# Fitting a nanobody to a mixed surface on Rpic_2712

How do you grip a surface that is part grease, part charge and part exposed backbone? Covering its hydrocarbon is favorable, but every polar group stripped of water needs a new partner. That is the problem posed by this site on the MPN domain of the UPF0758 protein Rpic_2712, from Ralstonia pickettii. Every structure and binding effect here comes from computation, not measurement.

Here is the target: TFESAQSVKDFLRLTLGHRPHEVFACFFLDVRHRLIAWEELFRGTLTEARVYPREIAKRALHHNAAAVILAHNHPTGNTEPSESDVILTRELCRALAMLDVIVLDHMIVGRNHVYGFLEHGKM

And here is the starting nanobody: DVQLQASGGGSVQAGGSLRLSCVASQNLNKFVDIGWYRQVPGSQRERVALIRQGVPLYAGSVEGRFTISRDNAKNSIYLQMNNLKPEDSAVYYCRAVNWGSYWGQGTQVTVSS

Here is the predicted structure of the unmutated complex.
């Protein structure tokens, strides 16, 4: 059970922090923010990963999720969000809001650090 | 750790207006949802209006009469309630959501015929 941003960050650092390729993953949460499922949704080459809002929406509806946490790693270890990361996050927020699903946070995972969008006001 | 302070309730004749305010103890950009719920005795709290990640959402019963807004500089959200009806009488609560869910104290709205 994840009750804080830090516990999610700790899990992500251990799970995605050393991956050699970019992985995009989601936590699917119920109305009380309890974990329903964790899925790695996309694996790409270092520069060619694609994230489709339709696919994330399908998985959220499959799990009957009330909220999601987005996560991906940067294999270089740099956790600073790119402009593309910010744009994608905003697109997902809009798309999922129409389905009554909240994007609770987006986490970028590096080797020793995890960046959270919400605490940095990027959402 | 998050505190929400609601105010602006009162008594008004049907057709009148009231404006509710809610001040958060944190910057509003730290919340993914923020808005208003209401409760009449014997019922569950029902959603009235909220701003979900920048998008205002309204219950059908209040759409066109109520307007939610925010002022980030004052860490505040507002609910402008126009053309009030007796069925709008309730205790109104502000709510904010991030990793947790936080409720303000209620403010009573009473609309008389």
């Amino acid at each position: 059970t994840f009750e804080s941003a830090q516990s999610v960050k700790d899990f992500l650092r251990l799970t995605l922090g050393h991956r050699p390729h970019e992985v995009f993953a989601c936590f699917f949460l119920d109305v009380r923010h309890r974990l329903i499922a964790w899925e790695e949704l996309f694996r790409g080459t270092l520069t060619e990963a694609r994230v489709y809002p339709r696919e994330i929406a399908k998985r959220a509806l499959h799990h009957n999720a009330a909220a999601v946490i987005l996560a991906h790693n940067h294999p270089t270890g740099n956790t600073e969000p790119s402009e593309s990361d910010v744009i994608l996050t905003r697109e997902l927020c809009r798309a999922l809001a129409m389905l009554d699903v909240i994007v609770l946070d987006h986490m970028i995972v590096g080797r020793n650090h995890v960046y959270g969008f919400l605490e940095h006001g990027k959402m | 750790d998050v505190q929400l302070q609601a105010s602006g309730g009162g008594s008004v004749q049907a057709g009148g207006s009231l404006r509710l305010s809610c001040v958060a103890s944190q910057n509003l950009n730290k919340f993914v949802d923020i808005g208003w719920y209401r409760q009449v005795p014997g019922s569950q709290r029902e959603r009235v209006a909220l701003i979900r990640q920048g998008v205002p959402l309204y219950a059908g019963s209040v759409e066109g009469r109520f307007t939610i807004s925010r002022d980030n500089a004052k860490n505040s959200i507002y609910l402008q309630m126009n053309n009030l009806k007796p069925e709008d009488s309730a205790v109104y609560y502000c709510r904010a959501v991030n990793w947790g869910s936080y409720w303000g104290q209620g403010t009573q709205v009473t609309v008389s015929s």

Numbering is sequential along each chain, with no antibody scheme. At the outset, the nanobody's CDR1 lies against target Ile102, Leu104 and Leu118, and its CDR2 against Cys93, Ala97 and Val103. Binder Arg47 and Arg52 form salt bridges with target Asp100, while Trp99 in CDR3 reaches toward the target's N-terminal end. Each edit is made in the binder, on the best design so far, and judged against that design.

## p.Asp33Ala

We begin in CDR1, where p.Asp33Ala is predicted to impair binding. The aspartate rests against target Ile102; with alanine, no reliable pose emerges. Losing reach, charge or both may be responsible.

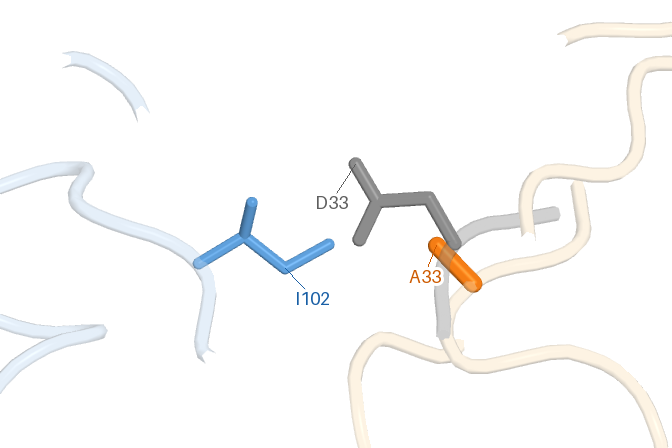
Here p.Asp33Ala is seen beside Ile102, with the old side chain gray, the new one orange and the target's residues blue. These views use one predicted model apiece and draw its polar contacts as dashes; a bond that most other predictions lack is treated as absent in the text.

## p.Asp33Glu

At the same position, p.Asp33Glu is predicted to improve binding. Glutamate keeps the Ile102 contact, and binder Arg52 now packs against target Asp100 as well as pairing with its charge. The extra methylene may let the carboxylate sit more comfortably beside the hydrophobic isoleucine. We carry Glu33 forward.

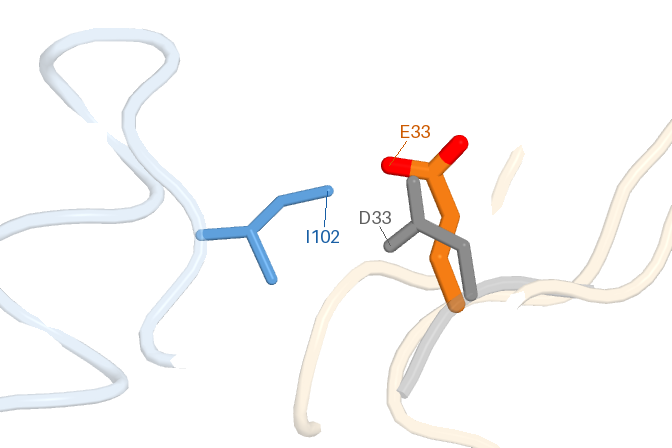
The edit p.Asp33Glu is shown beside target Ile102.

## p.Gln53Leu

Moving to CDR2, p.Gln53Leu is predicted to impair binding severely. Glutamine nestles against target Cys93 and Val103 and hydrogen-bonds to the Val103 backbone. Leucine's side chain cannot make that bond, which may be why the variant has no trustworthy pose.

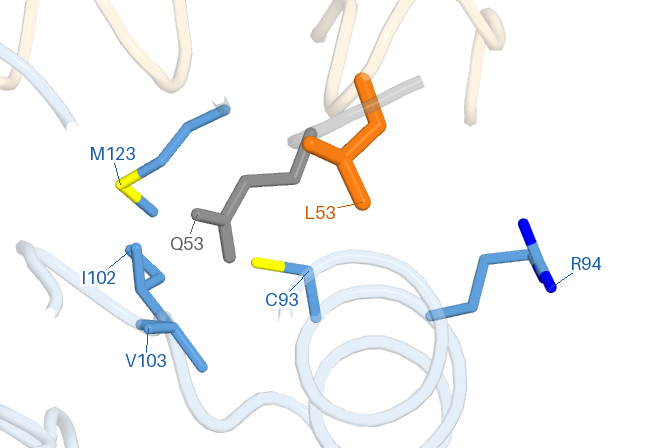
Target Cys93, Ile102 and Val103 surround p.Gln53Leu.

## p.Val55Ile

Predicted binding is essentially unchanged by p.Val55Ile. This CDR2 valine sits against Arg94 and Ala97 on a target helix; isoleucine only grazes them and Met98. The added carbon seems to buy nothing, so valine stays.

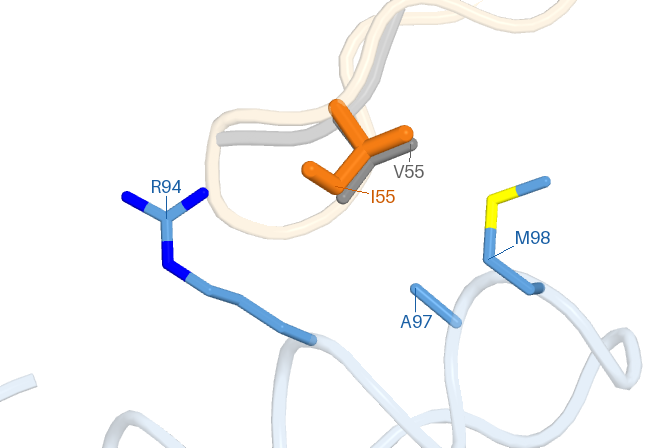
Here p.Val55Ile faces target Arg94, Ala97 and Met98.

## p.Asn98Phe

In CDR3, p.Asn98Phe is predicted to impair binding sharply. Asparagine only brushes target His33, Leu104 and Leu118, yet the phenylalanine variant cannot be placed with confidence. Perhaps the ring does not fit: a light contact need not mean spare room.

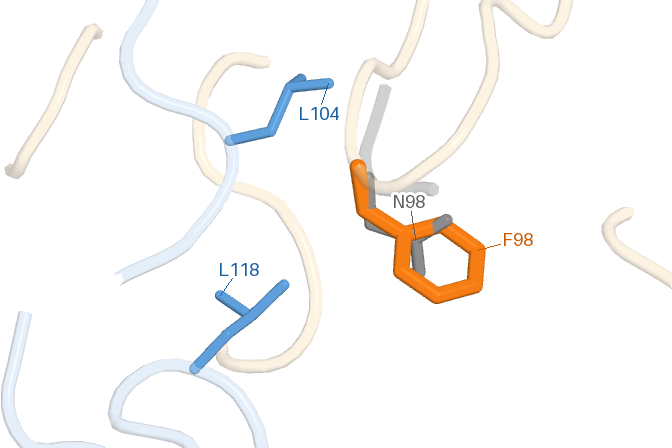
This view shows p.Asn98Phe near target Leu104 and Leu118.

## p.Gln53Asn

Shortening the CDR2 amide with p.Gln53Asn is predicted to improve binding greatly. Asparagine keeps the packing on target Cys93 and Val103, and the backbone hydrogen bond. Elsewhere, binder Lys30 loses its bond to the target Glu119 backbone, and Trp99 lets go of target Asp105.

The contacts alone do not explain the gain, though a shorter side chain may give up less freedom to make the same bond. Asn53 joins Glu33 in the best design so far.

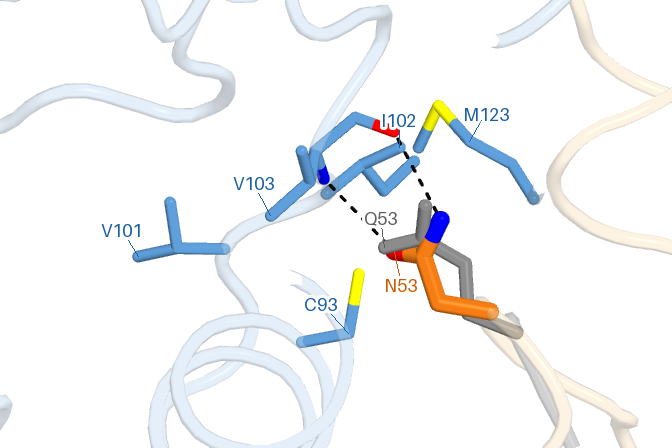
The edit p.Gln53Asn appears with target Cys93, Ile102 and Val103.

## p.Trp99Glu

With p.Trp99Glu in CDR3, the prediction is heavily impaired binding. Tryptophan covers target Ser4, Ala5, Val8 and Ile69, while its backbone hydrogen-bonds to target His33. The glutamate variant finds no convincing pose, probably because a charged group is a poor substitute for a broad ring on this largely nonpolar patch.

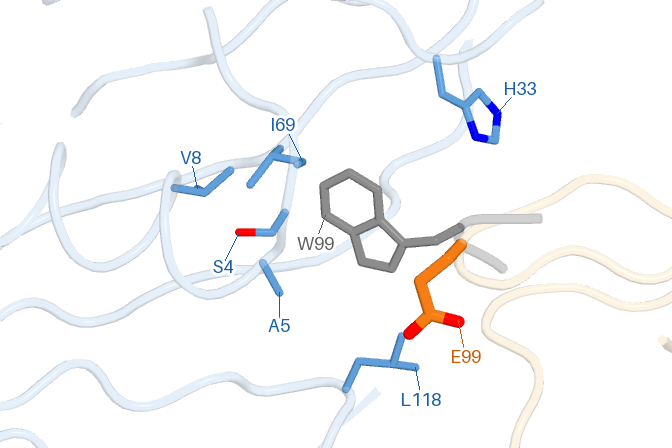
Target Ser4, Ala5, Val8, His33 and Ile69 frame p.Trp99Glu.

## p.Glu33Ile

Back in CDR1, p.Glu33Ile is predicted to impair binding substantially. Isoleucine still meets target Ile102, but binder Arg52 leaves target Ala97, and Trp99 loses its backbone bond to target His33. Binder Asn29 gains contact with target Gly121, and Trp99 a bond to Asp105, evidently without compensating. Taken with the alanine result, this suggests that position 33 prefers an acid, even beside a greasy neighbor.

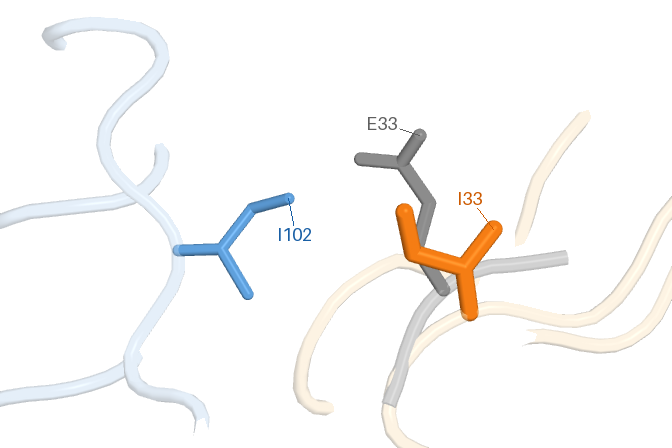
Here p.Glu33Ile lies next to target Ile102.

## p.Val32Glu

Next door, p.Val32Glu is predicted to impair binding drastically. Valine lies on target Ile102, Leu104 and Leu118, and with glutamate the pose becomes uncertain. Burying a carboxylate among those hydrocarbons would cost it its water, a likely explanation.

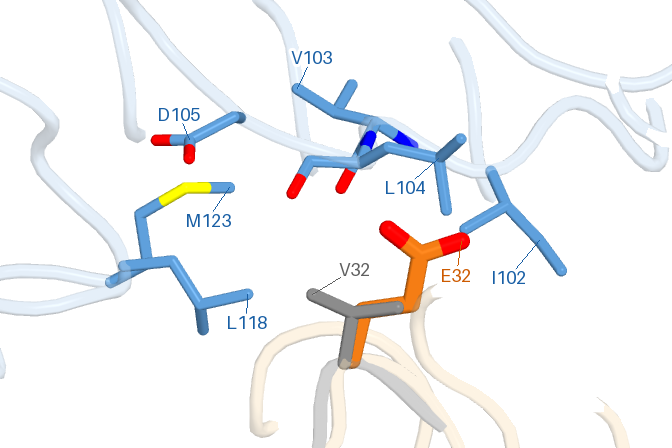
The p.Val32Glu variant is laid onto the earlier design's pose, near target Ile102, Leu104 and Leu118.

## p.Arg52Trp

A large predicted impairment of binding follows p.Arg52Trp in CDR2. Arginine lies along target Ala97, Asp100 and Ile102, bonds to the Ala97 backbone and forms a salt bridge with Asp100. Tryptophan keeps the packing, adds Val101 and bonds to that residue's backbone instead, but the salt bridge is gone.

Binder Glu33 also leaves Ile102, while binder Asn29 and Lys30 pick up target Gly121 and Glu119. The charge pair appears to be worth more than the added surface.

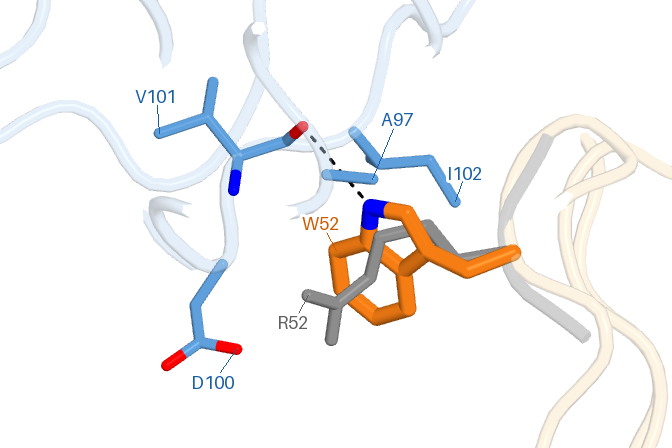
Target Ala97, Asp100, Val101 and Ile102 are drawn around p.Arg52Trp.

## p.Val32Pro

In CDR1, p.Val32Pro is predicted to improve binding. Proline holds on to target Leu104 and Leu118 but gives up Ile102, so added contact is not the reason. It is compact and nonpolar, and its ring restricts the backbone, which may hold the loop in a useful shape. The best design so far now carries Pro32, Glu33 and Asn53.

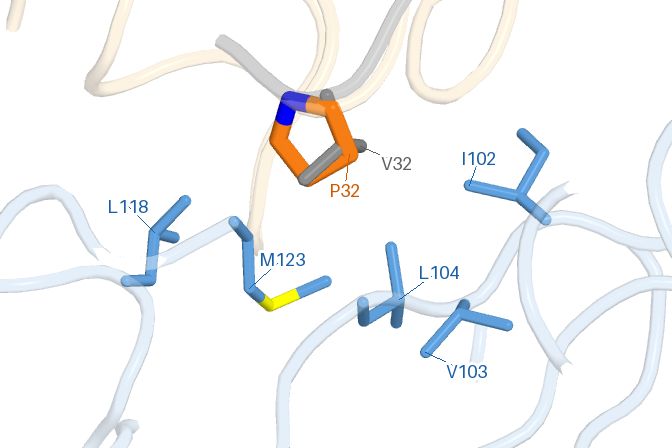
This view places p.Val32Pro by target Ile102, Leu104 and Leu118.

## p.Asn53Phe

The edit p.Asn53Phe is predicted to impair binding markedly. Asparagine packs against target Cys93 and Val103 and bonds to the latter's backbone; phenylalanine yields no dependable pose. Like leucine, it has no side-chain partner for that backbone, strengthening the inference that the amide matters.

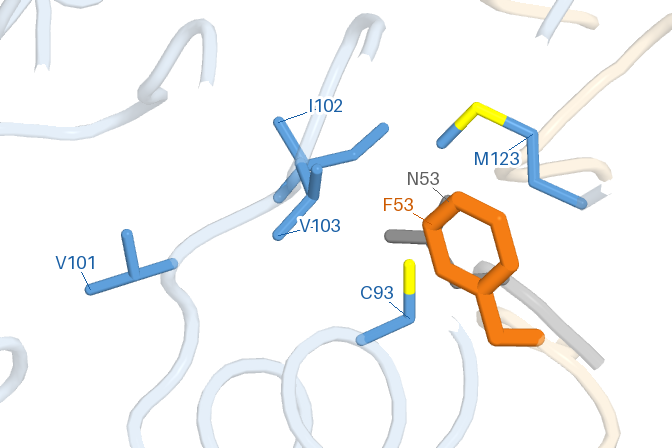
Here p.Asn53Phe is shown with target Cys93, Ile102 and Val103.

## p.Asn29Tyr

For p.Asn29Tyr in CDR1, predicted binding stays about level. Asparagine skims target Leu118, and tyrosine skims both Leu118 and Gly121. The ring seems too peripheral to bury much surface, and we keep asparagine.

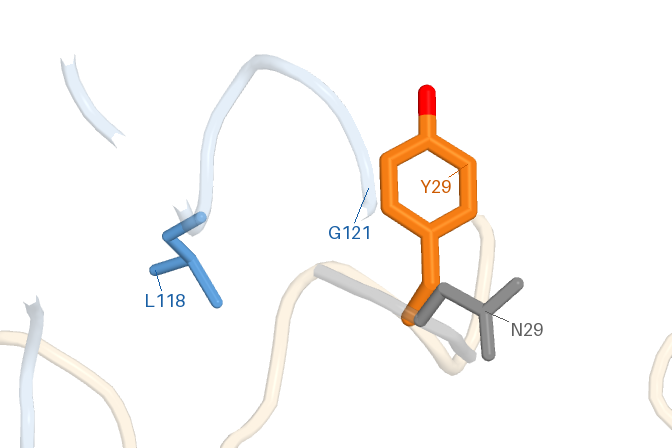
Target Leu118 and Gly121 accompany p.Asn29Tyr.

## p.Pro32Phe

Binding is predicted to be strongly impaired by p.Pro32Phe. Phenylalanine adds target Ile102 to proline's Leu104 and Leu118, and binder Asn29, Lys30 and Asn98 gain packing too. But binder Arg47 loses its salt bridge with target Asp100, Arg52 its bond to the target Ala97 backbone, and Glu33 its contact with Ile102. The bulky ring may tilt the nanobody away from its polar anchors.

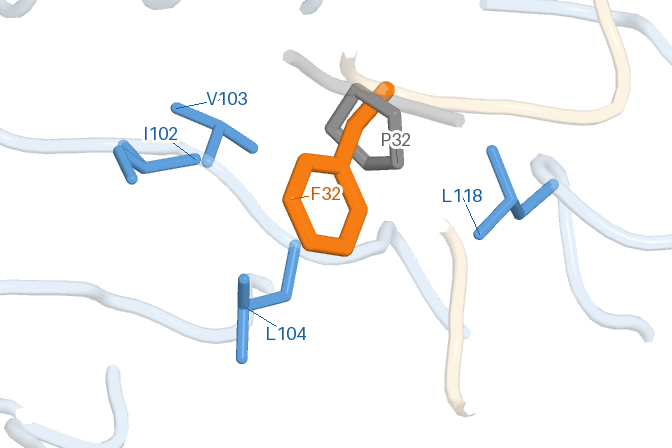
The edit p.Pro32Phe is drawn against target Ile102, Leu104 and Leu118.

## p.Lys30Arg

Exchanging one CDR1 base for another, p.Lys30Arg makes little difference to predicted binding. Both side chains make only glancing contact with target Leu118, and arginine finds no new partner. Lysine remains.

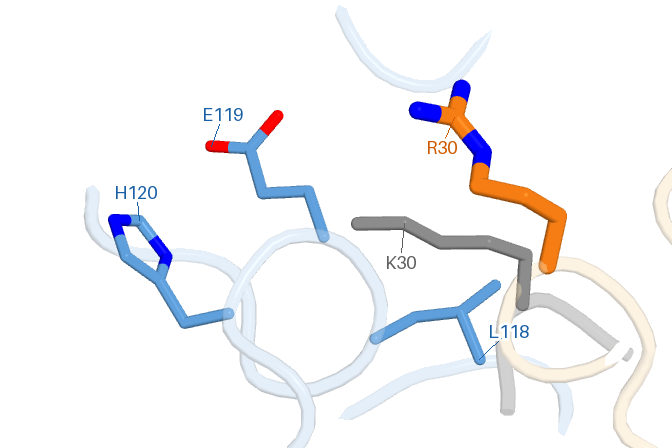
Here p.Lys30Arg sits near target Leu118, Glu119 and His120.

## p.Val97Ala

Trimming CDR3 with p.Val97Ala is predicted to impair binding. The binder's valine lightly touches target His33 and Ile102, whereas alanine keeps no stable contact. Although binder Trp99 gains target Phe2 and Leu104, the valine may be needed to fill space or support the loop.

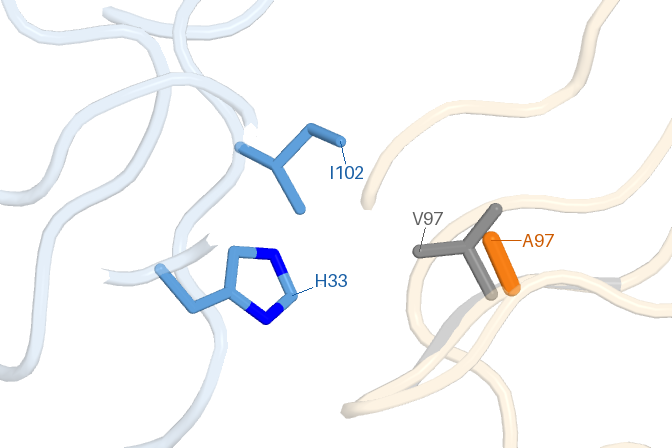
Target His33 and Ile102 are shown with p.Val97Ala.

## p.Leu57Ser

In CDR2, the prediction for p.Leu57Ser is impaired binding. Leucine brushes target Ala97 and Met98; serine makes no lasting contact, and binder Arg52 loses its bond to the target Ala97 backbone. Leucine may help hold that arginine in place, so it stays.

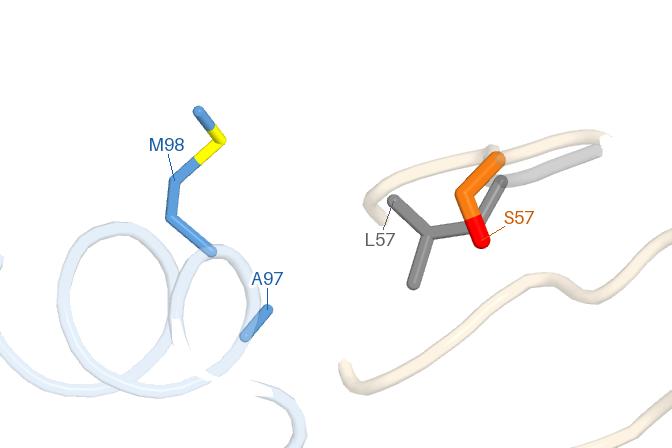
This view shows p.Leu57Ser beside target Ala97 and Met98.

## The resulting design

The best design overall combines p.Val32Pro, p.Asp33Glu and p.Gln53Asn. It is predicted to bind far better than the starting nanobody, and its interface is modelled with confidence.

Its sequence is: DVQLQASGGGSVQAGGSLRLSCVASQNLNKFPEIGWYRQVPGSQRERVALIRNGVPLYAGSVEGRFTISRDNAKNSIYLQMNNLKPEDSAVYYCRAVNWGSYWGQGTQVTVSS

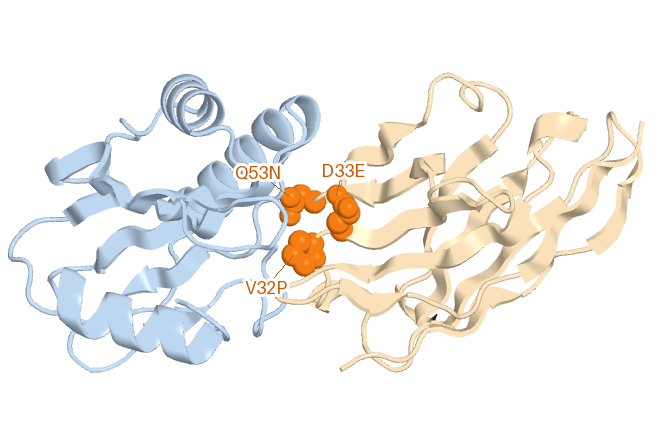
The whole final complex shows the target in pale blue, the binder in pale orange and the side chains that differ from the start as orange spheres.

## What this target wants

The predictions favor a compact nonpolar residue at binder position 32, best of all proline, over target Leu104 and Leu118, and an acid at 33, preferably glutamate, beside target Ile102. They favor a short amide at 53 for the target's Val103 backbone, arginine at 52 joining binder Arg47 at target Asp100, and tryptophan at 99 over target Ala5, Val8 and Ile69. Around these, binder Val55 rests on the helix, and Leu57 and Val97 seem worth keeping despite their light contacts. Positions 29 and 30 tolerate the edits tried.

The predictions discourage acids at binder positions 32 and 99, phenylalanine at 32 and 98, and hydrophobic replacements at 33, 52 and 53. On this surface they favor a close fit that preserves the salt bridges and the bond to Val103 over simply adding bulk.